The target is a YbjN domain-containing protein from a Geodermatophilaceae bacterium.

Target sequence: MTDPRAVVQAALSEVTDAPLVTDEEGDQTFVVDGVPAFIQHGRLGADVNLLTLTCLAASGQPLSPALDRWVHERNAAMLLGGIVLLTGPEATADVLVRYCLPSDSLDAARLRSVLLPVIAAASDVRRELVAWQAERI

Starting minibinder sequence: EEEEEEEEEEEEFEAFLRRYAEAGYEQLRARGKDEEEIEEILREDLSDLYEHRDVFFRIRRLQ

Co-folded model of the target and the binder:
């Protein structure tokens, strides 16, 4: 069985100079285009390994019905992954882009083909959200 | 007790940043970056990670 962490390393090293740091629990962290990203490795039952990518598009956003609607509508345009609002303290939320996939049969090239679009989408979400907030005041 | 838990998380996060900087330095140097490029890249990465330090622990608790 190929170590999924090494597959992630191989997938990203050919397309970005960003460091990829693996901690003692096996979770991996990198930053691309100003977007912190985390990869967690888990299992679904006894037979399926999962890889979850979480990209942090924005933090500390004030909660509002307008933000909820923006996220709802933007999610309809997502090809891979989805936008998640993670509620924080003081009526704020963090805007995440998350994607989870089975990792048992992936090689570096196939993993790269799905991770890059998700990371790019997270960067797009970050830029679009900043612009939207500036316009709505 | 809550203040001790917050201090432990703060220490854990700073240790994480140190590991990121150390491993990142070695990776960037192996790719041929010079010292000034490495320092600039790591400074920006660490700043981005630090800015979102509270979310870092919440994300790691998502399972």
């Amino acid at each position: 069985m190929t170590d999924p962490r090494a597959v992630v390393q191989a997938a990203l090293s050919e397309v970005t100079d960003a460091p990829l740091v693996t901690d003692e629990e096996g979770d991996q962290t990198f930053v691309v285009d100003g977007v912190p990203a985390f990869i967690q490795h888990g299992r679904l039952g006894a037979d399926v390994n999962l890889l979850t990518l979480t990209c942090l598009a924005a933090s500390g956003q004030p909660l509002s019905p307008a933000l909820d609607r923006w996220v709802h509508e933007r999610n309809a345009a997502m090809l891979l992954g989805g936008i998640v609002l993670l509620t924080g303290p003081e009526a704020t939320a963090d805007v995440l882009v998350r994607y989870c996939l089975p990792s048992d049969s992936l090689d570096a090239a196939r993993l790269r083909s799905v991770l890059l679009p998700v990371i790019a989408a997270a960067s797009d979400v970050r830029r679009e959200l900043v612009a939207w907030q500036a316009e709505r005041i | 007790e809550e203040e001790e838990e917050e201090e432990e998380e703060e220490e854990e996060f700073e240790a994480f940043l140190r590991r990121y900087a150390e491993a990142g330095y070695e990776q960037l140097r192996a790719r041929g970056k010079d010292e000034e490029e490495i320092e600039e890249i790591l400074r920006e990465d660490l700043s981005d990670l630090y800015e979102h330090r509270d979310v870092f622990f919440r994300i790691r608790r998502l399972q």

All structures and binding outcomes described here were computed, and none was measured in an experiment.

## Tyr20Leu

The Tyr20Leu mutant was set against the starting design, which served as the template, and its predicted binding was far inferior. In the binder's first helix, Tyr20 had rested against target Pro19, Val21 and Thr29. With leucine, no reliable complex emerged, suggesting that a shorter, branched side chain could not cover the surface spanned by the aromatic ring.

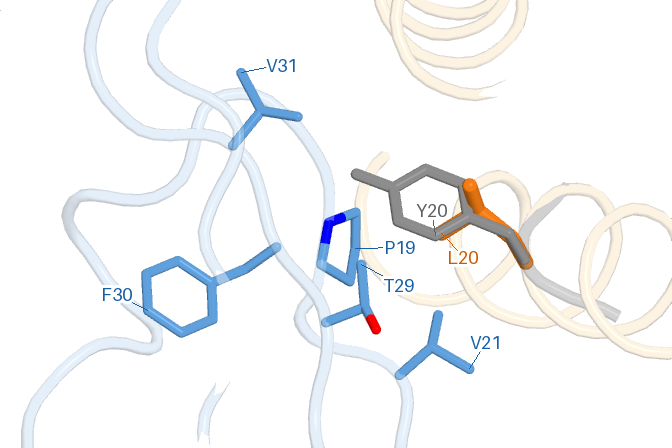
Tyr20Leu, with the old side chain in gray, the new one in orange and target residues, including Pro19, Val21 and Thr29, in blue. Here and below, any dashes link polar atoms that lie close in one sampled model; the text counts only contacts that most of the models share.

## Gly24Phe

In terms of predicted binding, Gly24Phe was a large step backward from the template. Binder Gly24, a helical turn beyond Tyr20, had only grazed target Pro19 and Val21, and the mutant could not be placed on the target with confidence. Glycine lets a helix approach its partner closely, and there was probably no room for a phenyl ring.

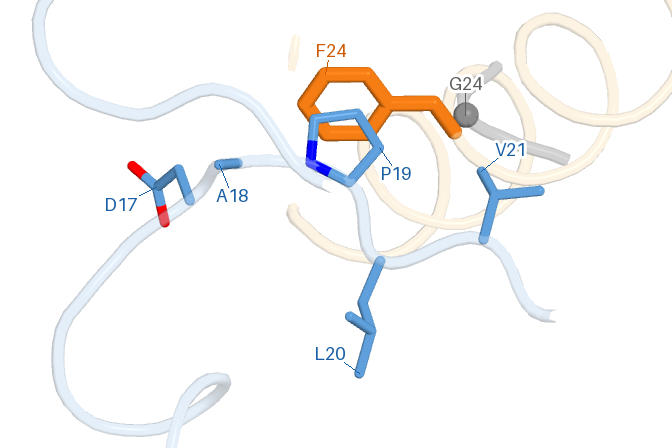
Gly24Phe laid onto the template's pose, near target Ala18, Pro19 and Val21.

## Gly24Val

Gly24Val amounted to a downgrade in modelled binding. The valine reached target Ala18, while binder Gln27 and Ile41 gained contacts with target Pro19 and Ala18, respectively. However, binder Tyr20 lost its packing against target Pro19, as did binder Lys33 against target Asp17. Even modest bulk here appeared to displace useful neighbouring contacts, so glycine stayed.

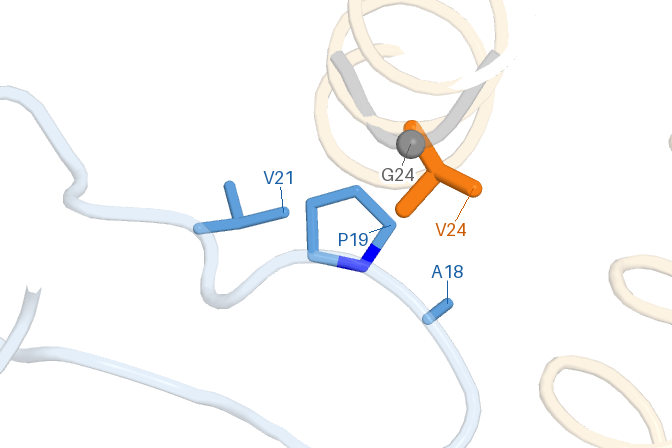
Gly24Val beside target Ala18, Pro19 and Val21.

## Phe56Leu

The computed interaction of the Phe56Leu mutant lost strength against the template. Both the old and the new side chain, in the binder's third helix, lay against target Phe38. Since the partner was unchanged, the difference may lie in the quality of the fit: two aromatic rings can meet in ways that leucine cannot reproduce.

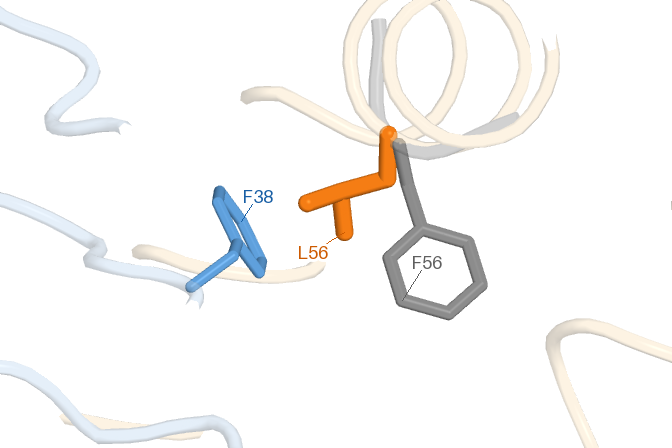
Phe56Leu next to target Phe38.

## Tyr20Pro

Compared with the template, Tyr20Pro was predicted to bind far more weakly. No dependable bound arrangement was found once the tyrosine covering target Pro19, Val21 and Thr29 was gone. As with leucine, loss of the broad ring was a likely cause. Proline, which lacks a backbone amide hydrogen, may also have distorted the first helix.

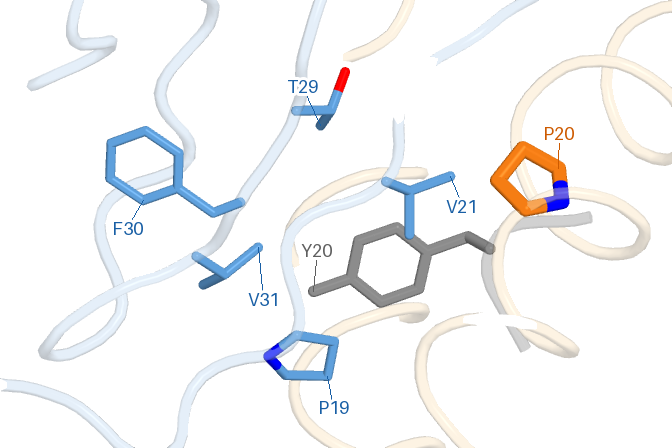
Tyr20Pro superimposed on the template's pose, with target Pro19, Val21 and Thr29.

## Lys33Arg

For predicted binding, Lys33Arg was neither a gain nor a loss. From the loop after the binder's first helix, lysine had touched target Asp17 and formed a salt bridge with it, and arginine did both as well. Either long, positive side chain seemed to suit this acidic partner, and the template kept its lysine.

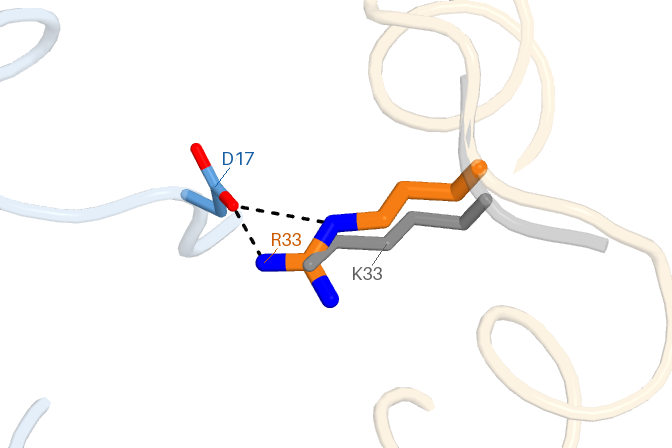
Lys33Arg alongside target Asp17.

## Leu49Phe

Leu49Phe came out as a downgrade to expected binding. In the binder's second helix, Leu49 had leaned on target Val31. Phenylalanine preserved that contact and extended to target Thr29, but binder Tyr20 lost its own contact with that threonine. The larger ring may have intruded on a well-placed neighbour, a reminder that new contacts can cost existing ones.

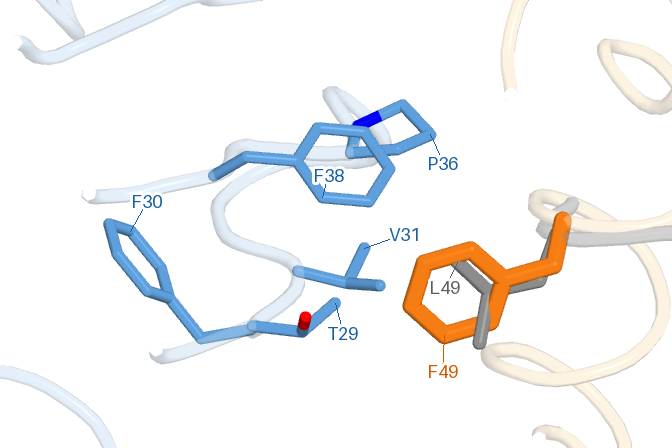
Leu49Phe among target Thr29, Val31, Pro36 and Phe38.

## Gln27Leu

With Gln27Leu, the modelled interaction lost a great deal of strength relative to the template. Gln27, in the binder's first helix, had made a hydrogen bond to the backbone of target Leu20, and the mutant had no convincing placement. A leucine side chain cannot form that bond, which may have helped hold the helix in register.

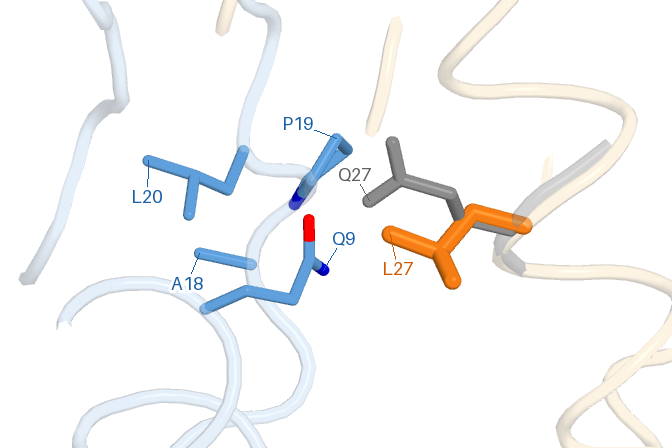
Gln27Leu overlaid on the template's pose, near target Gln9, Pro19 and Leu20.

## Glu9Met

When Glu9Met was set against the template, their predicted binding was indistinguishable. Neither glutamate nor methionine made a lasting target contact from this early part of the binder's first helix. Trading a charge for a hydrophobic group presumably mattered little without a partner nearby, and the replacement was not kept.

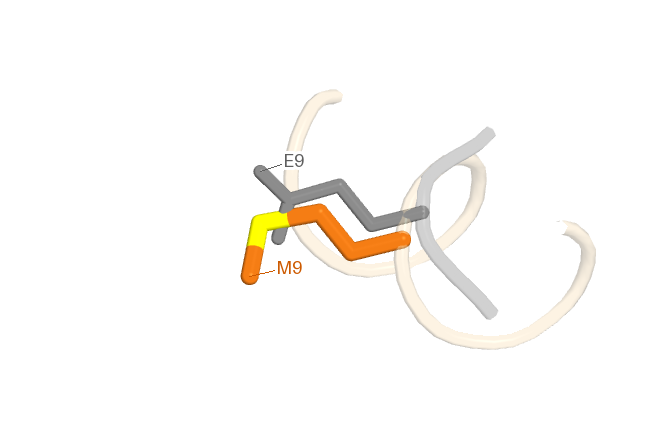
Glu9Met, with no target residue near enough to be drawn.

## Leu49Thr

In computed binding, Leu49Thr was a major step backward. The leucine that had met target Val31 gave way to a short, polar, beta-branched residue, and the binder's position became uncertain. Taken with the phenylalanine result, this suggested that the site favored a hydrophobic side chain of about leucine's size.

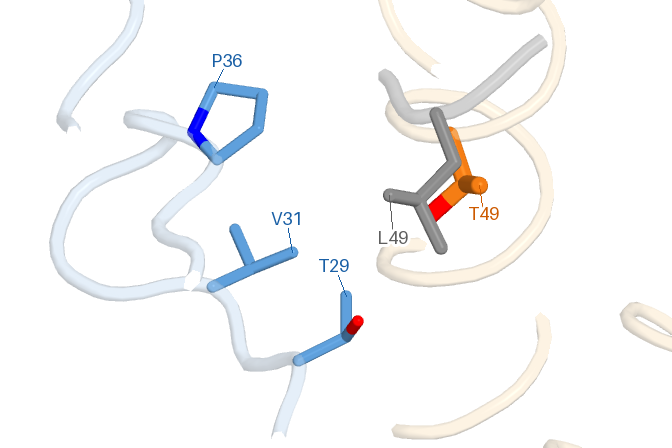
Leu49Thr with target Thr29, Val31 and Pro36.

## Arg19Phe

Arg19Phe counted as a downgrade to predicted binding. Arginine, in the binder's first helix, had only brushed target Val21. Phenylalanine settled against target Val21 and Asp23, and binder Gln27 gained a contact with target Pro19. These additions did not explain the decline, although a positive side chain may have been a better neighbour for the acidic Asp23.

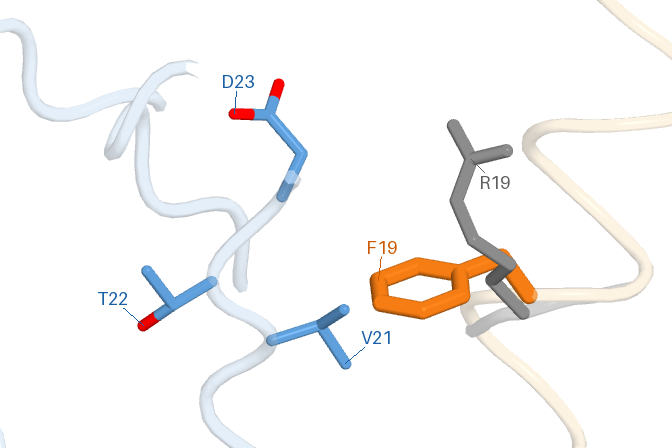
Arg19Phe near target Val21, Thr22 and Asp23.

## Glu51Pro

The predicted interaction of the Glu51Pro mutant gained strength over the template. Neither residue held a steady target contact from the loop between the binder's second and third helices. Elsewhere, binder Gln27 picked up target Pro19 and binder His52 let go of target Pro36, shifts that did not clearly account for the gain. Proline may instead have stiffened the loop in a useful shape, or removing a negative charge may have helped against this acidic target. The mutant became the new template.

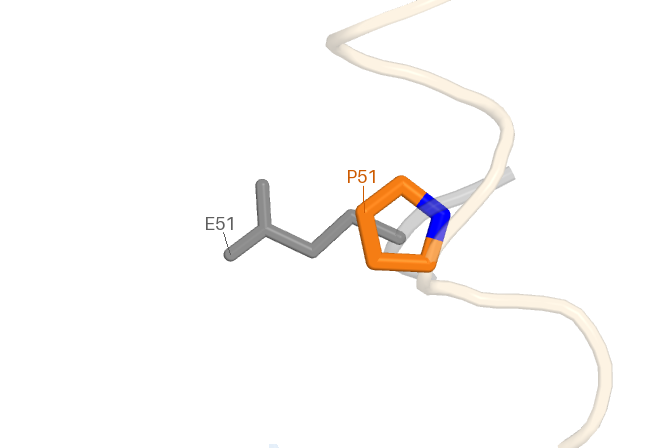
Glu51Pro, with no target residue within drawing distance.

## Asp48Leu

Asp48Leu was compared with the new template carrying Pro51, and its modelled binding was about the same. Aspartate, in the binder's second helix, had touched target Val31 and Gly34, whereas leucine touched only Gly34. Binder Tyr20 and Gln27 also lost contact with target Pro19. Added hydrophobicity brought no evident benefit, and aspartate was retained.

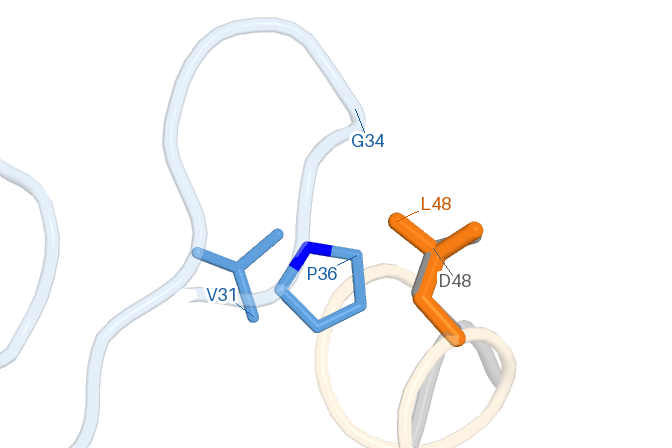
Asp48Leu beside target Val31, Gly34 and Pro36.

## Val55Ser

In terms of predicted binding, Val55Ser was an improvement over the template. Valine, in the binder's third helix, had pressed against target Leu56 and Asp94. Serine kept the leucine contact and formed a hydrogen bond to the aspartate, whose carboxylate probably preferred a hydroxyl to a methyl group. Binder Arg31 also gained a hydrogen bond to the backbone of target Thr16, and binder Arg58 moved from target Leu86 to Gly88. Glu51Pro/Val55Ser was carried forward as the template.

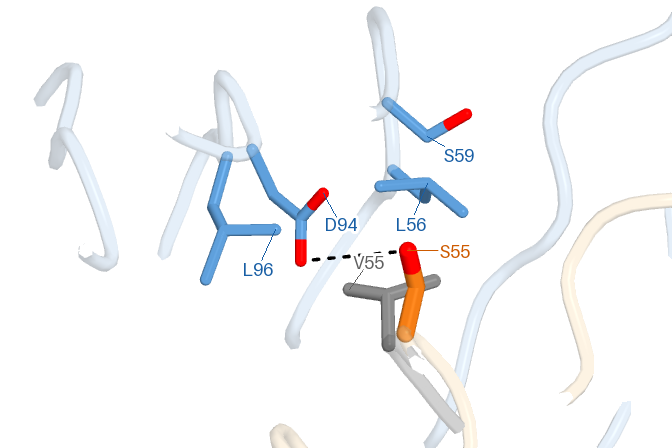
Val55Ser among target Leu56, Ser59, Asp94 and Leu96.

## Arg58Tyr

Arg58Tyr was a downgrade to computed binding. From the binder's third helix, arginine had contacted target Gly88 and formed a salt bridge with target Asp94. Tyrosine lay against target Leu86 instead. Binder His52 gained target Ala58, but binder Arg31 lost its bond to target Thr16 and binder Leu62 parted from target Arg98. The new packing apparently could not make up for the missing charge pair and these other losses.

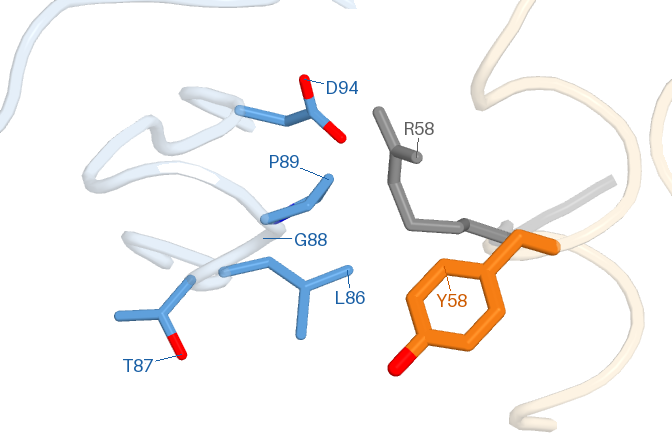
Arg58Tyr with target Leu86, Gly88 and Asp94.

## Ile59Leu

The interaction made by Ile59Leu was predicted to lose strength against the template. Isoleucine, in the binder's third helix, had nestled among target Phe38, Thr54 and Leu96, but leucine missed Leu96. Binder Arg60 gained a salt bridge with target Asp23, while binder Arg31 lost its bond to target Thr16. Because isoleucine and leucine are isomers, the result pointed to branching as important for this fit.

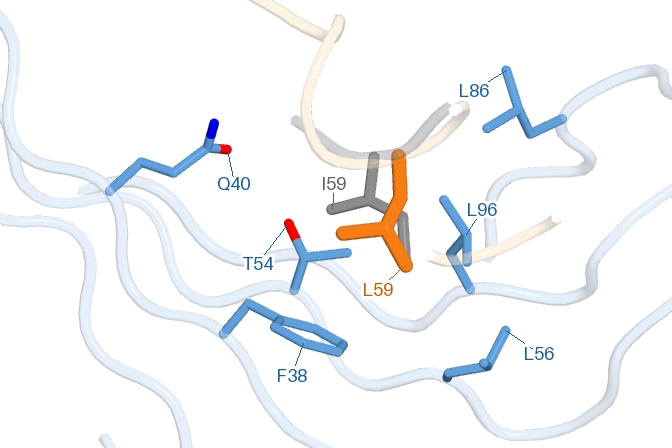
Ile59Leu among target Phe38, Thr54 and Leu96.

## His52Leu

Set against the template, His52Leu showed inferior predicted binding. In the loop before the binder's third helix, histidine had touched target Leu56 and hydrogen-bonded to target Ser59. Leucine kept the first contact and added target Phe38, but gave up the bond, plausibly the main cost.

Its neighbours shifted too. Binder Leu49 and Ser55 lost target Pro36 and Leu56, respectively, while binder Arg58 traded target Gly88 for Leu86 and a bond to the Thr87 backbone. Binder Arg60 gained a salt bridge with target Asp23.

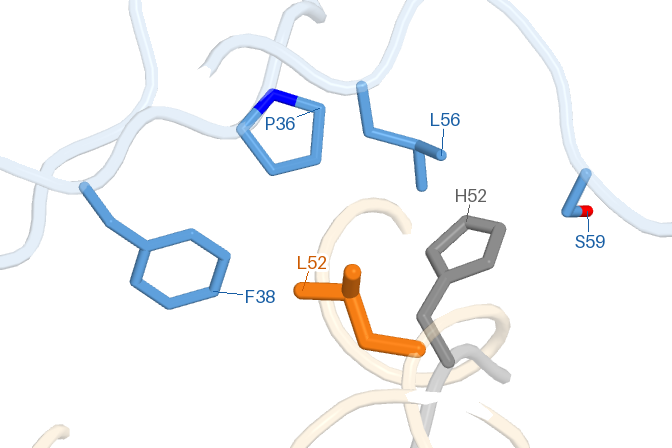
His52Leu near target Phe38, Leu56 and Ser59.

## Arg31Asp

For modelled binding, Arg31Asp was neither a gain nor a loss. Arginine, late in the binder's first helix, had hydrogen-bonded to the backbone of target Thr16 and Ala18, whereas aspartate made no persistent contact. Binder Ile59 gained target Leu56, and binder Gln27 lost target Pro19. The arginine's bonds may have added little because water could replace them. The template was left unchanged.

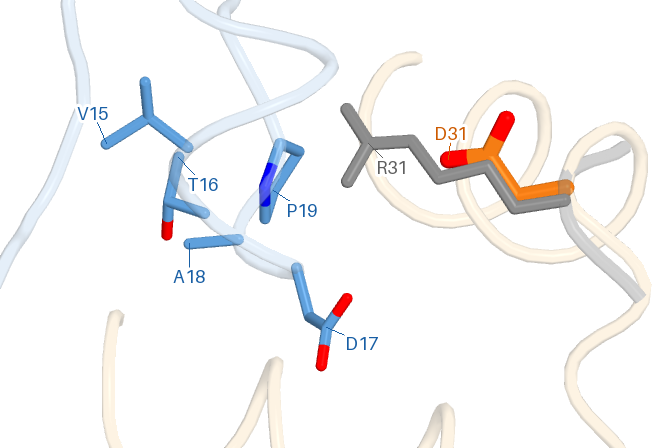
Arg31Asp beside target Thr16, Asp17 and Ala18.

## The final design and what the target favors

The best design was Glu51Pro/Val55Ser, which had a confidently modelled interface and was predicted to bind far better than the starting design.

Final sequence: EEEEEEEEEEEEFEAFLRRYAEAGYEQLRARGKDEEEIEEILREDLSDLYPHRDSFFRIRRLQ

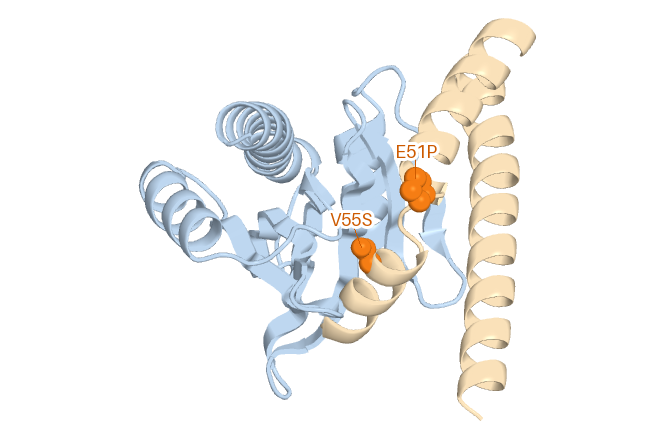
The whole final complex, with the target in pale blue, the binder in pale orange and the Glu51Pro/Val55Ser side chains as orange spheres.

The predictions favor a binder whose first helix lies close to target Pro19, Val21 and Thr29, with tyrosine's broad ring at position 20, glycine at 24 and a glutamine at 27 bonding to the target backbone. In the second helix, they favor a medium-sized hydrophobic residue, leucine, at 49 against target Val31. The largest predicted losses came at these positions.

Further along, they favor proline at binder position 51, histidine at 52 to bond with target Ser59, and a small hydroxyl at 55 with a positive charge at 58 to meet target Asp94. An aromatic ring at 56 and a beta-branched isoleucine at 59 suit the surface around target Phe38. Binder positions 9, 31, 33 and 48 each tolerated the replacement tried, without benefit.

The predictions argue against bulk at binder position 24, removal of the rings at 20 and 56, phenylalanine at 19, and either a larger ring or a small polar residue at 49. They also disfavor exchanging the polar interactions at 27, 52 and 58 for hydrophobic packing.